Substitutions in a nanobody designed against an archaeal haloacid dehalogenase

The target is a protein annotated as a haloacid dehalogenase from Candidatus Bathyarchaeota archaeon, possibly just one domain of it: MNNALEKIIKSATEDLRDREEARDEALGRARRARMLSKQAIQYLHTYETEKASENLEEASKLLSEIIDYADGHRELLFFNQVEDARQEFAEASILFSIN

The starting binder is a nanobody of 122 residues: QVQLQESGGGLVQAGGSLRLSCAASGTTISIYSSGWYRQAPGKEREFVATITQFGSTNYADSVKGRFTISRDNAKNTVYLQMNSLKPEDTAVYYCAVALIFGGLKRGDADYWGQGTQVTVSS

Folding the sequences together gives this model.
């Protein structure tokens, strides 16, 4: 295998690893943000407003970090898990605003 | 649909005060993080202040201690109280909102107002 082909293969392999790492970081954050948002809704039902706001501040931070990982990996923004997390956060935020 | 309308800008002498208002329609402002940005001629738009939908505030270093962001949910309005104004504060000020706070940090807000001119003379 010539030197030029070896460089192409190594570059492609590193690019695939970068994409896998960005996906894993984004999906991990999405799952946690969704869980925090669900828990915040439960805190609101029991009138634990301070705990709800703490959860939602952290969920917002996690969702913001996904946007950072999507820089250069825009396909991450279209994953169902990311959209599910955004939706749960939006529902929790609306419930928070009317309590 | 969602609209943001700024008001309260104008001409003021250095050391003076202004209060900017951003009235929202077509939505409930309290579900968004809200922020104020400004753009002087020939410069990039810059962050001034934010308030999250949960109450946390953050300010640019250049305005800390002089500017205060607040909101009045009953009036569906976000405010920027600007005290001890300097000629360097001269800019068009824009109101912006985002559901996810990180959109505001990069100037990627969900909605923007049209802007209001603030001019501080010496």
């Amino acid at each position: 295998m010539n030197n030029a082909l070896e460089k192409i293969i190594k570059s492609a392999t590193e690019d695939l690893r970068d994409r896998e790492e960005a996906r894993d970081e984004a999906l991990g954050r999405a799952r946690r943000a969704r869980m925090l948002s669900k828990q915040a809704i439960q805190y609101l039902h029991t009138y634990e407003t301070e705990k709800a706001s703490e959860n939602l501040e952290e969920a917002s931070k996690l969702l913001s970090e996904i946007i950072d990982y999507a820089d250069g990996h825009r396909e991450l923004l279209f994953f169902n898990q990311v959209e599910d997390a955004r939706q749960e956060f939006a529902e929790a935020s609306i419930l928070f605003s009317i309590n | 649909q969602v609209q943001l309308q700024e008001s309260g800008g104008g001409l003021v002498q250095a050391g003076g005060s202004l209060r900017l208002s951003c009235a929202a329609s077509g939505t409930t402002i309290s579900i968004y993080s809200s922020g104020w940005y400004r753009q002087a001629p020939g410069k990039e738009r810059e962050f001034v202040a934010t308030i999250t939908q949960f109450g946390s505030t953050n300010y640019a270093d250049s305005v800390k201690g002089r500017f205060t962001i607040s909101r009045d949910n009953a009036k569906n309005t976000v405010y920027l109280q600007m005290n001890s104004l300097k000629p360097e504060d001269t800019a068009v000020y824009y109101c912006a909102v985002a559901l996810i706070f990180g959109g505001l940090k990069r100037g990627d807000a969900d909605y923007w107002g049209q802007g209001t001119q603030v001019t501080v003379s010496s």

The site is mostly helical. One stretch of the target, from Ser53 to Asp71, mixes polar and charged residues with Leu56, Leu63 and Ile67. Another, from Arg86 to Ser97, includes the hydrophobic Phe89, Ala90, Ile94 and Phe96. Numbering is sequential along each chain and follows no antibody scheme.

Every structure and every effect on binding described here comes from computation, not experiment. All substitutions are in the binder's recognition loops, CDR1 to CDR3, and each variant is compared with the parent sequence, the best design up to that point. The first parent is the starting nanobody, which the model cannot place on the target with confidence.

The Ser56 to Met variant will presumably bind more weakly than the parent sequence. This CDR2 substitution replaces a small hydroxyl side chain with a long, nonpolar one. Neither sequence has a dependable position on the target, so there are no contacts to explain the difference.

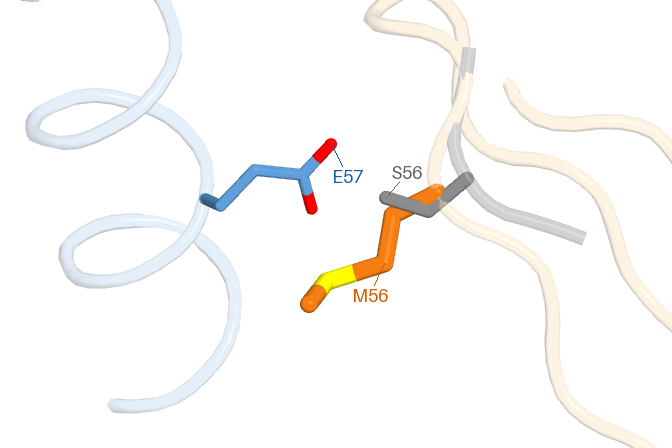
Ser56 to Met is shown with the target's Glu57, with the old side chain in gray, the new one in orange and target residues in blue. These views use one predicted model apiece and draw its polar contacts as dashes; the discussion ignores those that don't recur across predictions.

Consider Phe54 to Ser in CDR2 with Phe101 to Arg in CDR3, a pair that tends to worsen predicted binding. Both aromatic rings give way to polar groups, which could cost hydrophobic surface, but the placement remains too uncertain to check.

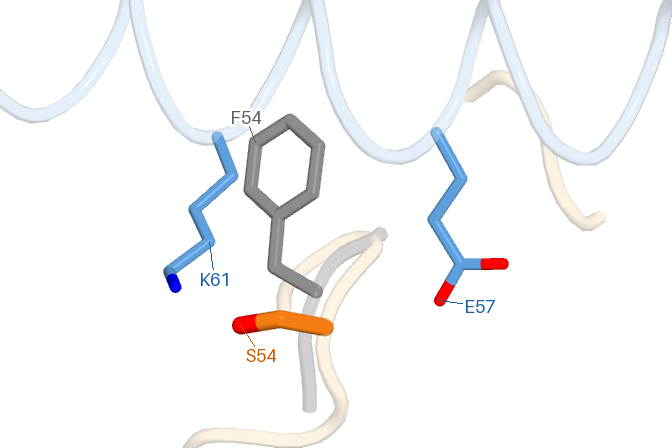
Phe54 to Ser is shown with the target's Glu57 and Lys61, with the old binder laid onto the new pose.

In the variant combining Phe54 to Trp with Gly102 to Arg, the modelled interaction is weakened. One substitution enlarges a CDR2 ring, and the other puts a long, charged side chain on a flexible CDR3 position. No reliable complex emerges, and the two effects cannot be separated.

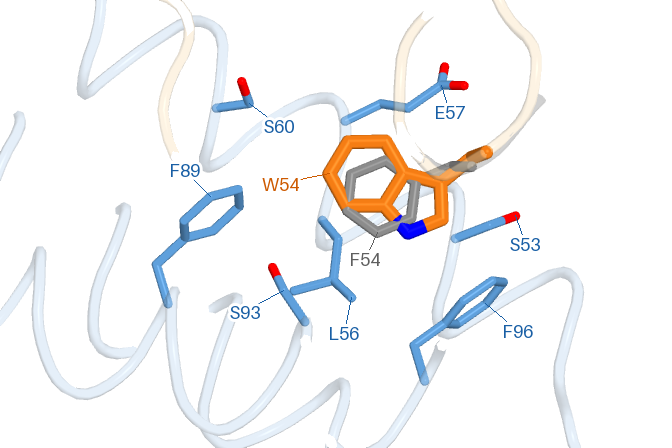
Phe54 to Trp is shown with target residues including Leu56, Glu57, Phe89 and Phe96.

The binder is altered by Ile31 to Val in CDR1, and its predicted grip is thereby greatly tightened. A credible complex now appears, with Val31 just brushing the target's Ser93, Ile94 and Ser97. Such light contact hardly explains the gain, though a side chain one carbon shorter may let the other loops settle. This variant becomes the parent sequence.

In this complex the binder's Phe54 rests on target residues Leu56, Glu57, Phe89 and Phe96, while the binder's Thr52 and Ser56 hydrogen-bond to Glu57. In CDR3, Leu99 lies against the target's Phe89 and Ala90, and Ile100 against its Leu63, Ser64, Ile67 and Phe89.

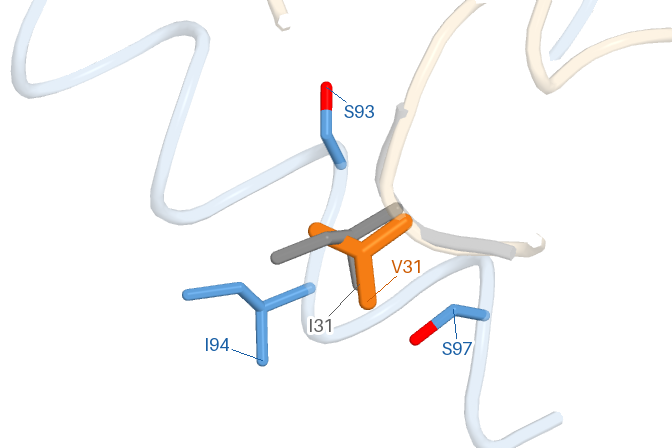
Ile31 to Val is shown with the target's Ser93, Ile94 and Ser97.

A variant with Phe54 to Ile and Leu99 to Gly is expected to bind far more weakly than the parent sequence. It can no longer be placed reliably. Both original side chains cover the target's Phe89, so replacing the ring and removing the leucine side chain probably strips much of the hydrophobic center from the interface. Either could account for most of the loss.

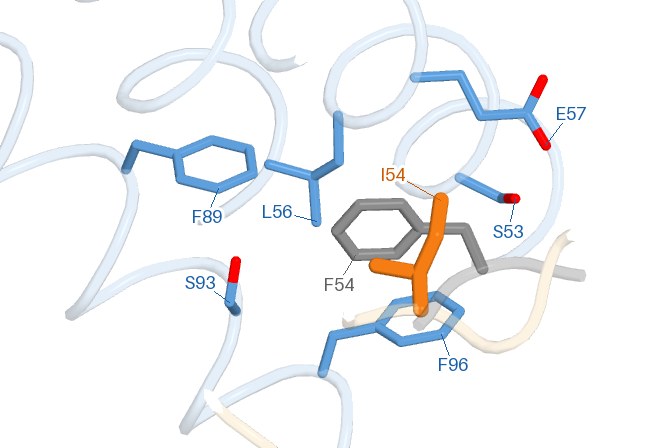
Phe54 to Ile is shown with target residues including Leu56, Glu57, Phe89 and Phe96.

Consider Ile100 to Val with Gly103 to Ala, both in CDR3, which together worsen computed binding sharply. In the parent, Ile100 bridges the target's two helical stretches, and the backbone of Gly103 hydrogen-bonds to the target's Asp68. The variant has no trustworthy position, so the contacts cannot say why such small changes cost so much.

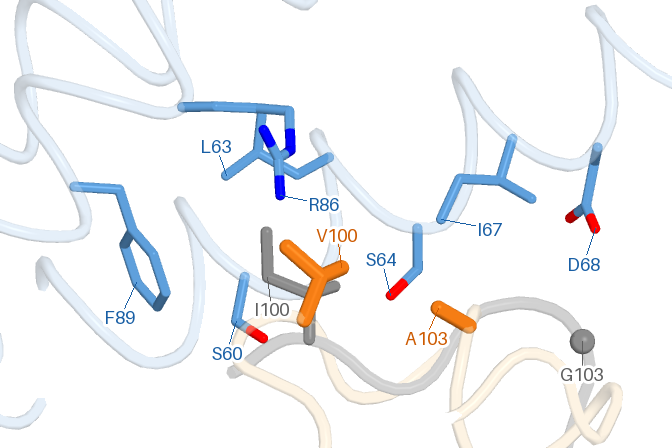
Ile100 to Val and Gly103 to Ala are shown with target residues including Leu63, Ile67, Asp68 and Phe89.

In the variant pairing Ile100 to Val with Phe101 to Tyr, the predicted interaction is weakened. Val100 keeps the target's Leu63, Ser64 and Ile67 but no longer reaches Phe89. Tyr101 only grazes the target's Ser60 and Ser64, and the backbone hydrogen bond to Ser64 passes from binder position 101 to Gly102. The binder's Arg106 gains a salt bridge with the target's Asp68, while Thr52 loses its packing and Ser56 its backbone bond at the target's Glu57. The parent sequence stays as it is.

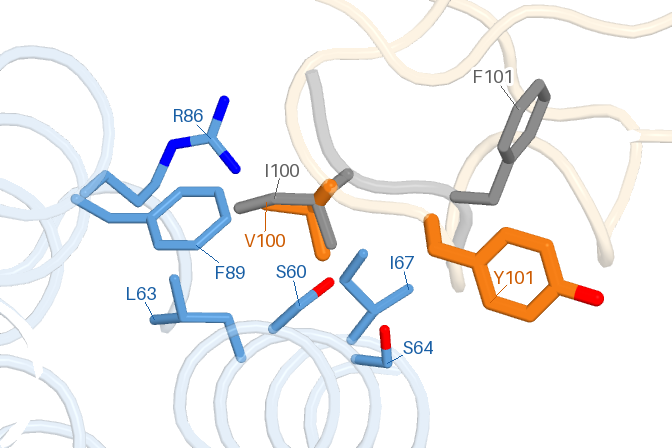
Ile100 to Val and Phe101 to Tyr are shown with target residues including Ser60, Leu63, Ser64 and Phe89.

The binder is altered by Leu99 to Phe, and its modelled grip is thereby loosened. The ring lies against the target's Ala90 and Ser93, giving up the contact that leucine makes with Phe89. The binder's Phe101 also loses its backbone bond to the target's Ser64. Although Phe54 gains contact with the target's Ser93 and Arg106 pairs with its Asp68, the bulkier side chain seems to fit this spot less well.

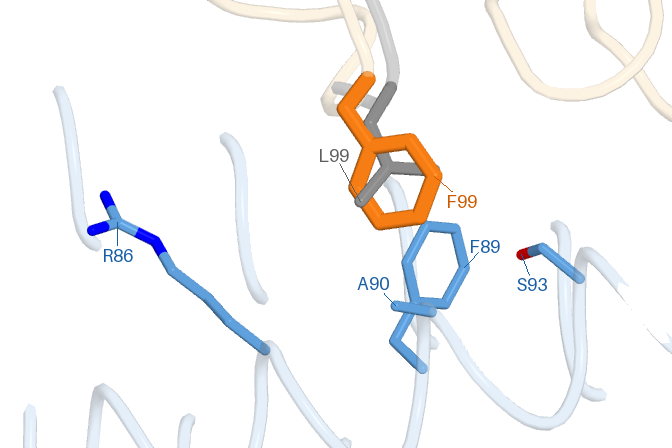
Leu99 to Phe is shown with the target's Arg86, Phe89, Ala90 and Ser93.

The variant with Gln53 to Ser and Ser56 to Gly, both in CDR2, will presumably bind far more weakly than the parent sequence. Gln53 only skims the target's Phe89, Ser93 and Phe96, whereas Ser56 makes a backbone hydrogen bond to the target's Glu57. Glycine could make that bond too, so the contacts do not explain why the complex becomes uncertain. A more flexible loop is one possibility.

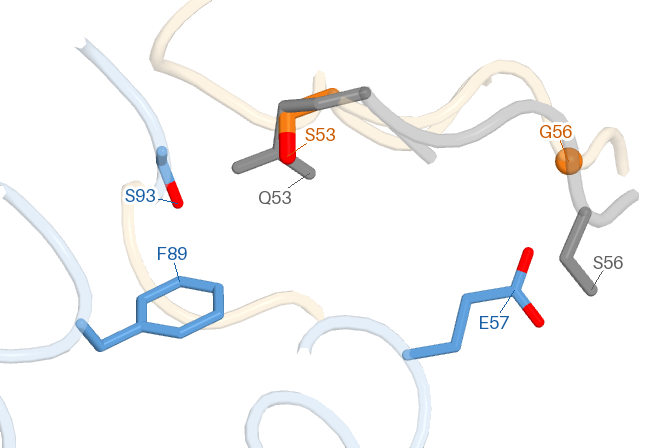
Gln53 to Ser and Ser56 to Gly are shown with the target's Glu57, Phe89 and Ser93.

Consider Leu99 to Glu, which tends to worsen predicted binding. The glutamate makes only glancing contact with the target's Arg86 and Phe89, and forms no salt bridge despite the nearby positive charge. The binder's Ile100 also comes away from Phe89. New contacts elsewhere, from Phe54, Phe101 and Arg106 to the target's Ser93, Ser60 and Asp68 respectively, apparently cannot make up for a carboxylate on a hydrophobic patch.

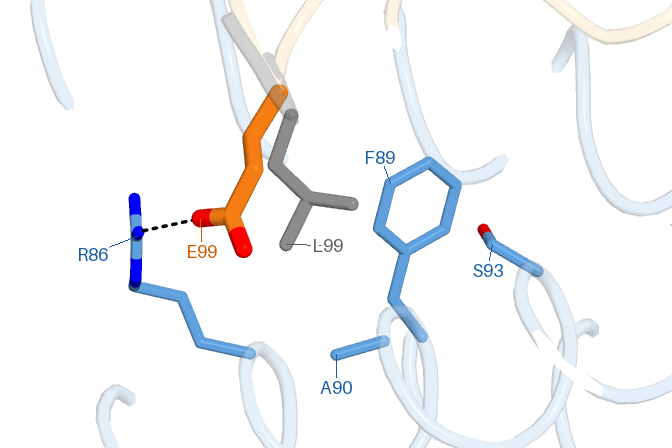
Leu99 to Glu is shown with the target's Arg86, Phe89, Ala90 and Ser93.

In the variant combining Phe101 to Tyr with Gly103 to Ala, the computed interaction is strengthened. Tyr101 lightly meets the target's Ser60 and Ser64, and Ala103 brushes its Ile67. Both positions lose their backbone hydrogen bonds, but Gly102 now bonds to the target's Ser64 and Arg106 forms a salt bridge with its Asp68. Thr52 and Ser56 lose their hydrogen bonds to the target's Glu57.

Much the same rearrangement occurs in the weaker variant with Val100 and Tyr101, so it cannot explain the gain alone. Keeping Ile100 on the target's Phe89, or adding the alanine's methyl group, may make the difference. Both substitutions pass into the new parent sequence.

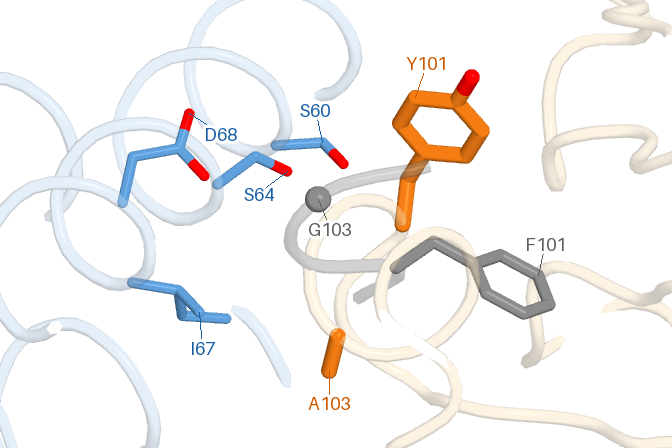
Phe101 to Tyr and Gly103 to Ala are shown with the target's Ser60, Ser64, Ile67 and Asp68.

The binder is altered by Leu99 to Ile, and its predicted grip is thereby greatly loosened. Isoleucine still meets the target's Phe89 but loses Ala90, while the binder's Ile100 gains contact with the target's Arg86. The two side chains are isomers, but isoleucine branches closer to the backbone. That suggests shape matters here as well as hydrophobicity, although the contact changes are modest for so large a drop.

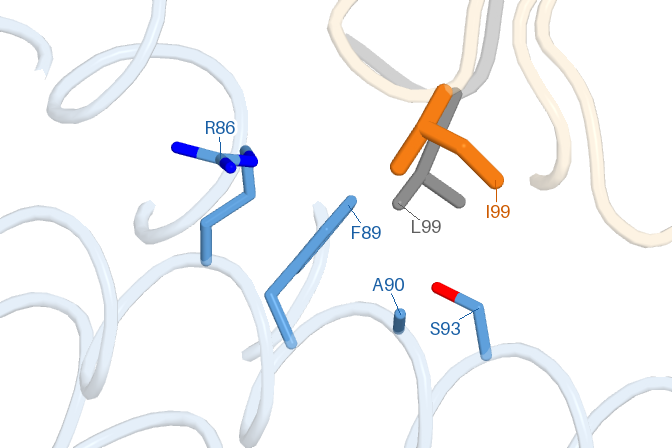
Leu99 to Ile is shown with the target's Arg86, Phe89, Ala90 and Ser93.

The variant with Ser34 to Ala and Ile100 to Val is expected to bind more strongly than the parent sequence. Position 34, in CDR1, has no consistent target contact before or after. Val100 gives up the target's Ser64 and Ile67 but holds Leu63 and Phe89. Meanwhile, Thr52 and Ser56 regain their hydrogen bonds to the target's Glu57, and Tyr101 settles against its Ser60.

Val100 also appears in two weaker variants, so its value may depend on its neighbors, or Ala34 may be helping indirectly. Both substitutions are carried forward into the parent sequence.

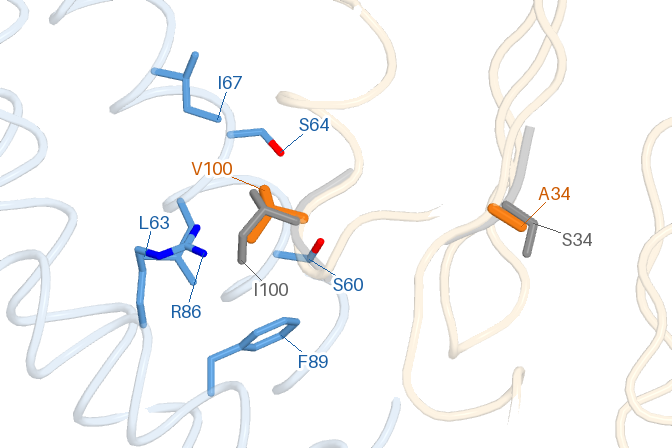
Ile100 to Val and Ser34 to Ala are shown with target residues including Leu63, Ser64, Ile67 and Phe89.

Consider Ser56 to Met with Tyr101 to Phe, which together worsen modelled binding severely. In the parent, Ser56 bonds to the target's Glu57 through both backbone and side chain, and Tyr101 lies along the target's Ser60, Lys61 and Ser64. Each substitution removes a hydroxyl from a polar part of the interface, which may be why the binder loses its defined position. Their separate costs are unknown.

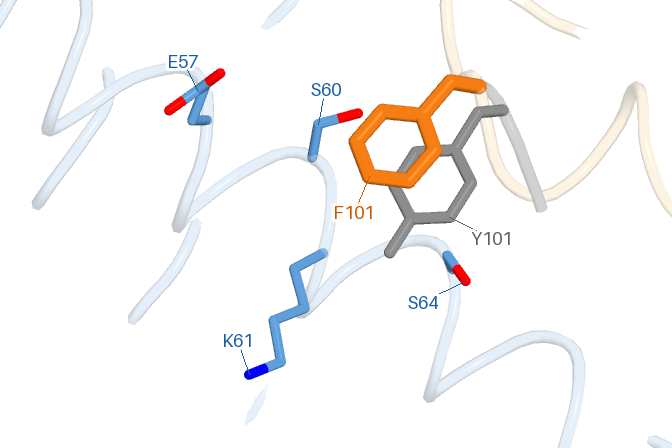
Tyr101 to Phe is shown with the target's Glu57, Ser60, Lys61 and Ser64.

In the variant with Leu99 to Gly and Tyr101 to Leu, the predicted interaction is greatly weakened. The binder still has a defined position, but Gly99 loses the target's Ala90 and scarcely reaches Phe89. Leu101 loses the target's Lys61 and only skims Ser60 and Ser64. Both smaller residues seem to leave target surface uncovered.

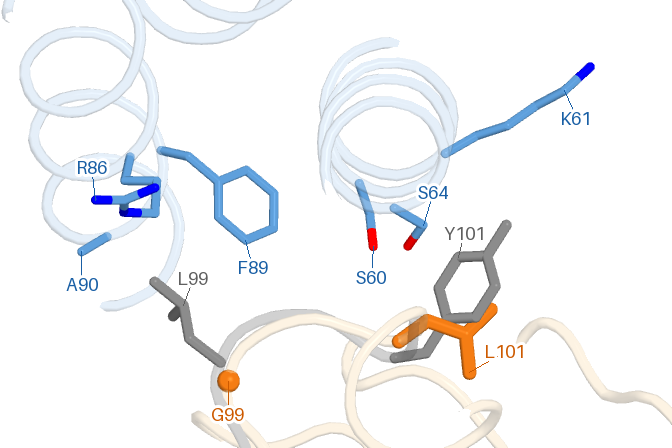
Tyr101 to Leu and Leu99 to Gly are shown with target residues including Ser60, Lys61, Phe89 and Ala90.

The binder is altered by Ser56 to Phe and Gly102 to Ser, and its computed grip is thereby much loosened. No dependable complex remains. Phenylalanine cannot supply the serine's side-chain bond to the target's Glu57, and a side chain at binder position 102 may disturb the backbone bond to the target's Ser64. Either or both could be responsible.

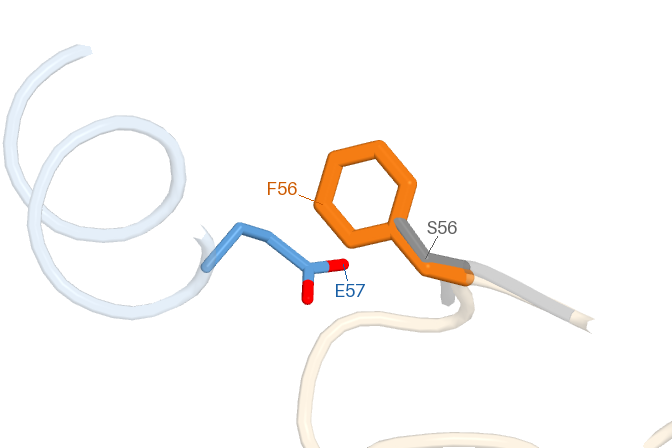
Ser56 to Phe is shown with the target's Glu57, with the variant laid onto the earlier design's pose.

The Gly102 to Val variant will presumably bind far more weakly than the parent sequence. This substitution alone is enough to make the placement unreliable. Gly102 brings its backbone close enough to hydrogen-bond to the target's Ser64, and a branched side chain probably either crowds the helix or prevents the loop from taking that shape.

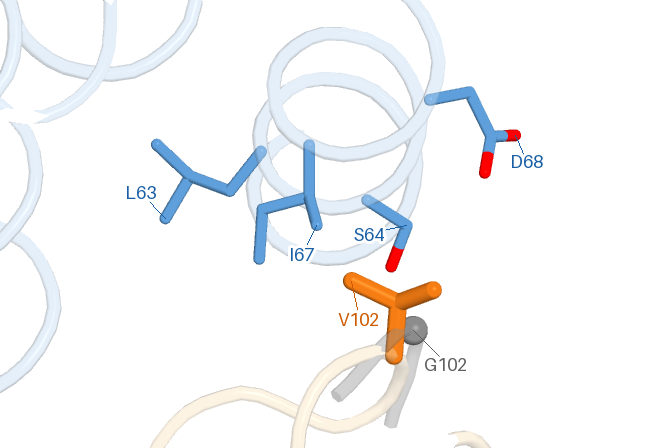
Gly102 to Val is shown with the target's Leu63, Ser64, Ile67 and Asp68.

The best design overall carries Ile31 to Val, Ser34 to Ala, Ile100 to Val, Phe101 to Tyr and Gly103 to Ala. It is predicted to bind far better than the starting nanobody, though confidence in its interface is only moderate. Its sequence is: QVQLQESGGGLVQAGGSLRLSCAASGTTISVYSAGWYRQAPGKEREFVATITQFGSTNYADSVKGRFTISRDNAKNTVYLQMNSLKPEDTAVYYCAVALVYGALKRGDADYWGQGTQVTVSS

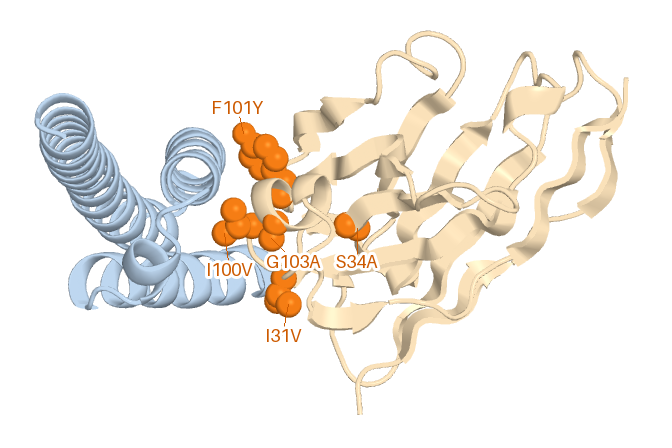
The whole final complex is shown with the target in pale blue, the binder in pale orange and the side chains that differ from the start as orange spheres.

For this target, the predictions favor a hydrophobic center built around its Phe89. The binder covers that residue with an aromatic ring from Phe54, with Leu99, which also reaches the target's Ala90, and with an aliphatic side chain at position 100, which also meets the target's Leu63. At the edge, the binder's Val31 rests on the target's Ile94 and is favored over isoleucine.

Along the polar stretch, the predictions favor small hydroxyl side chains, Thr52 and Ser56, facing the target's Glu57, and Tyr101 lying across its Ser60, Lys61 and Ser64. Gly102 supplies a backbone bond to the target's Ser64. Arg106 lies on the target's Ile67 and pairs with its Asp71 in the best design, though an Arg106 salt bridge, to Asp68, also occurs in weaker variants.

The clearest things to avoid are aromatic, acidic or beta-branched replacements for the binder's Leu99, and valine in place of Gly102. Every variant that changes Phe54 or Ser56 also fares worse, though mostly with a second substitution present. Val100, Tyr101 and Ala103 each occur in both improved and weakened variants, so the predictions favor them as a set, alongside Val31 and Ala34.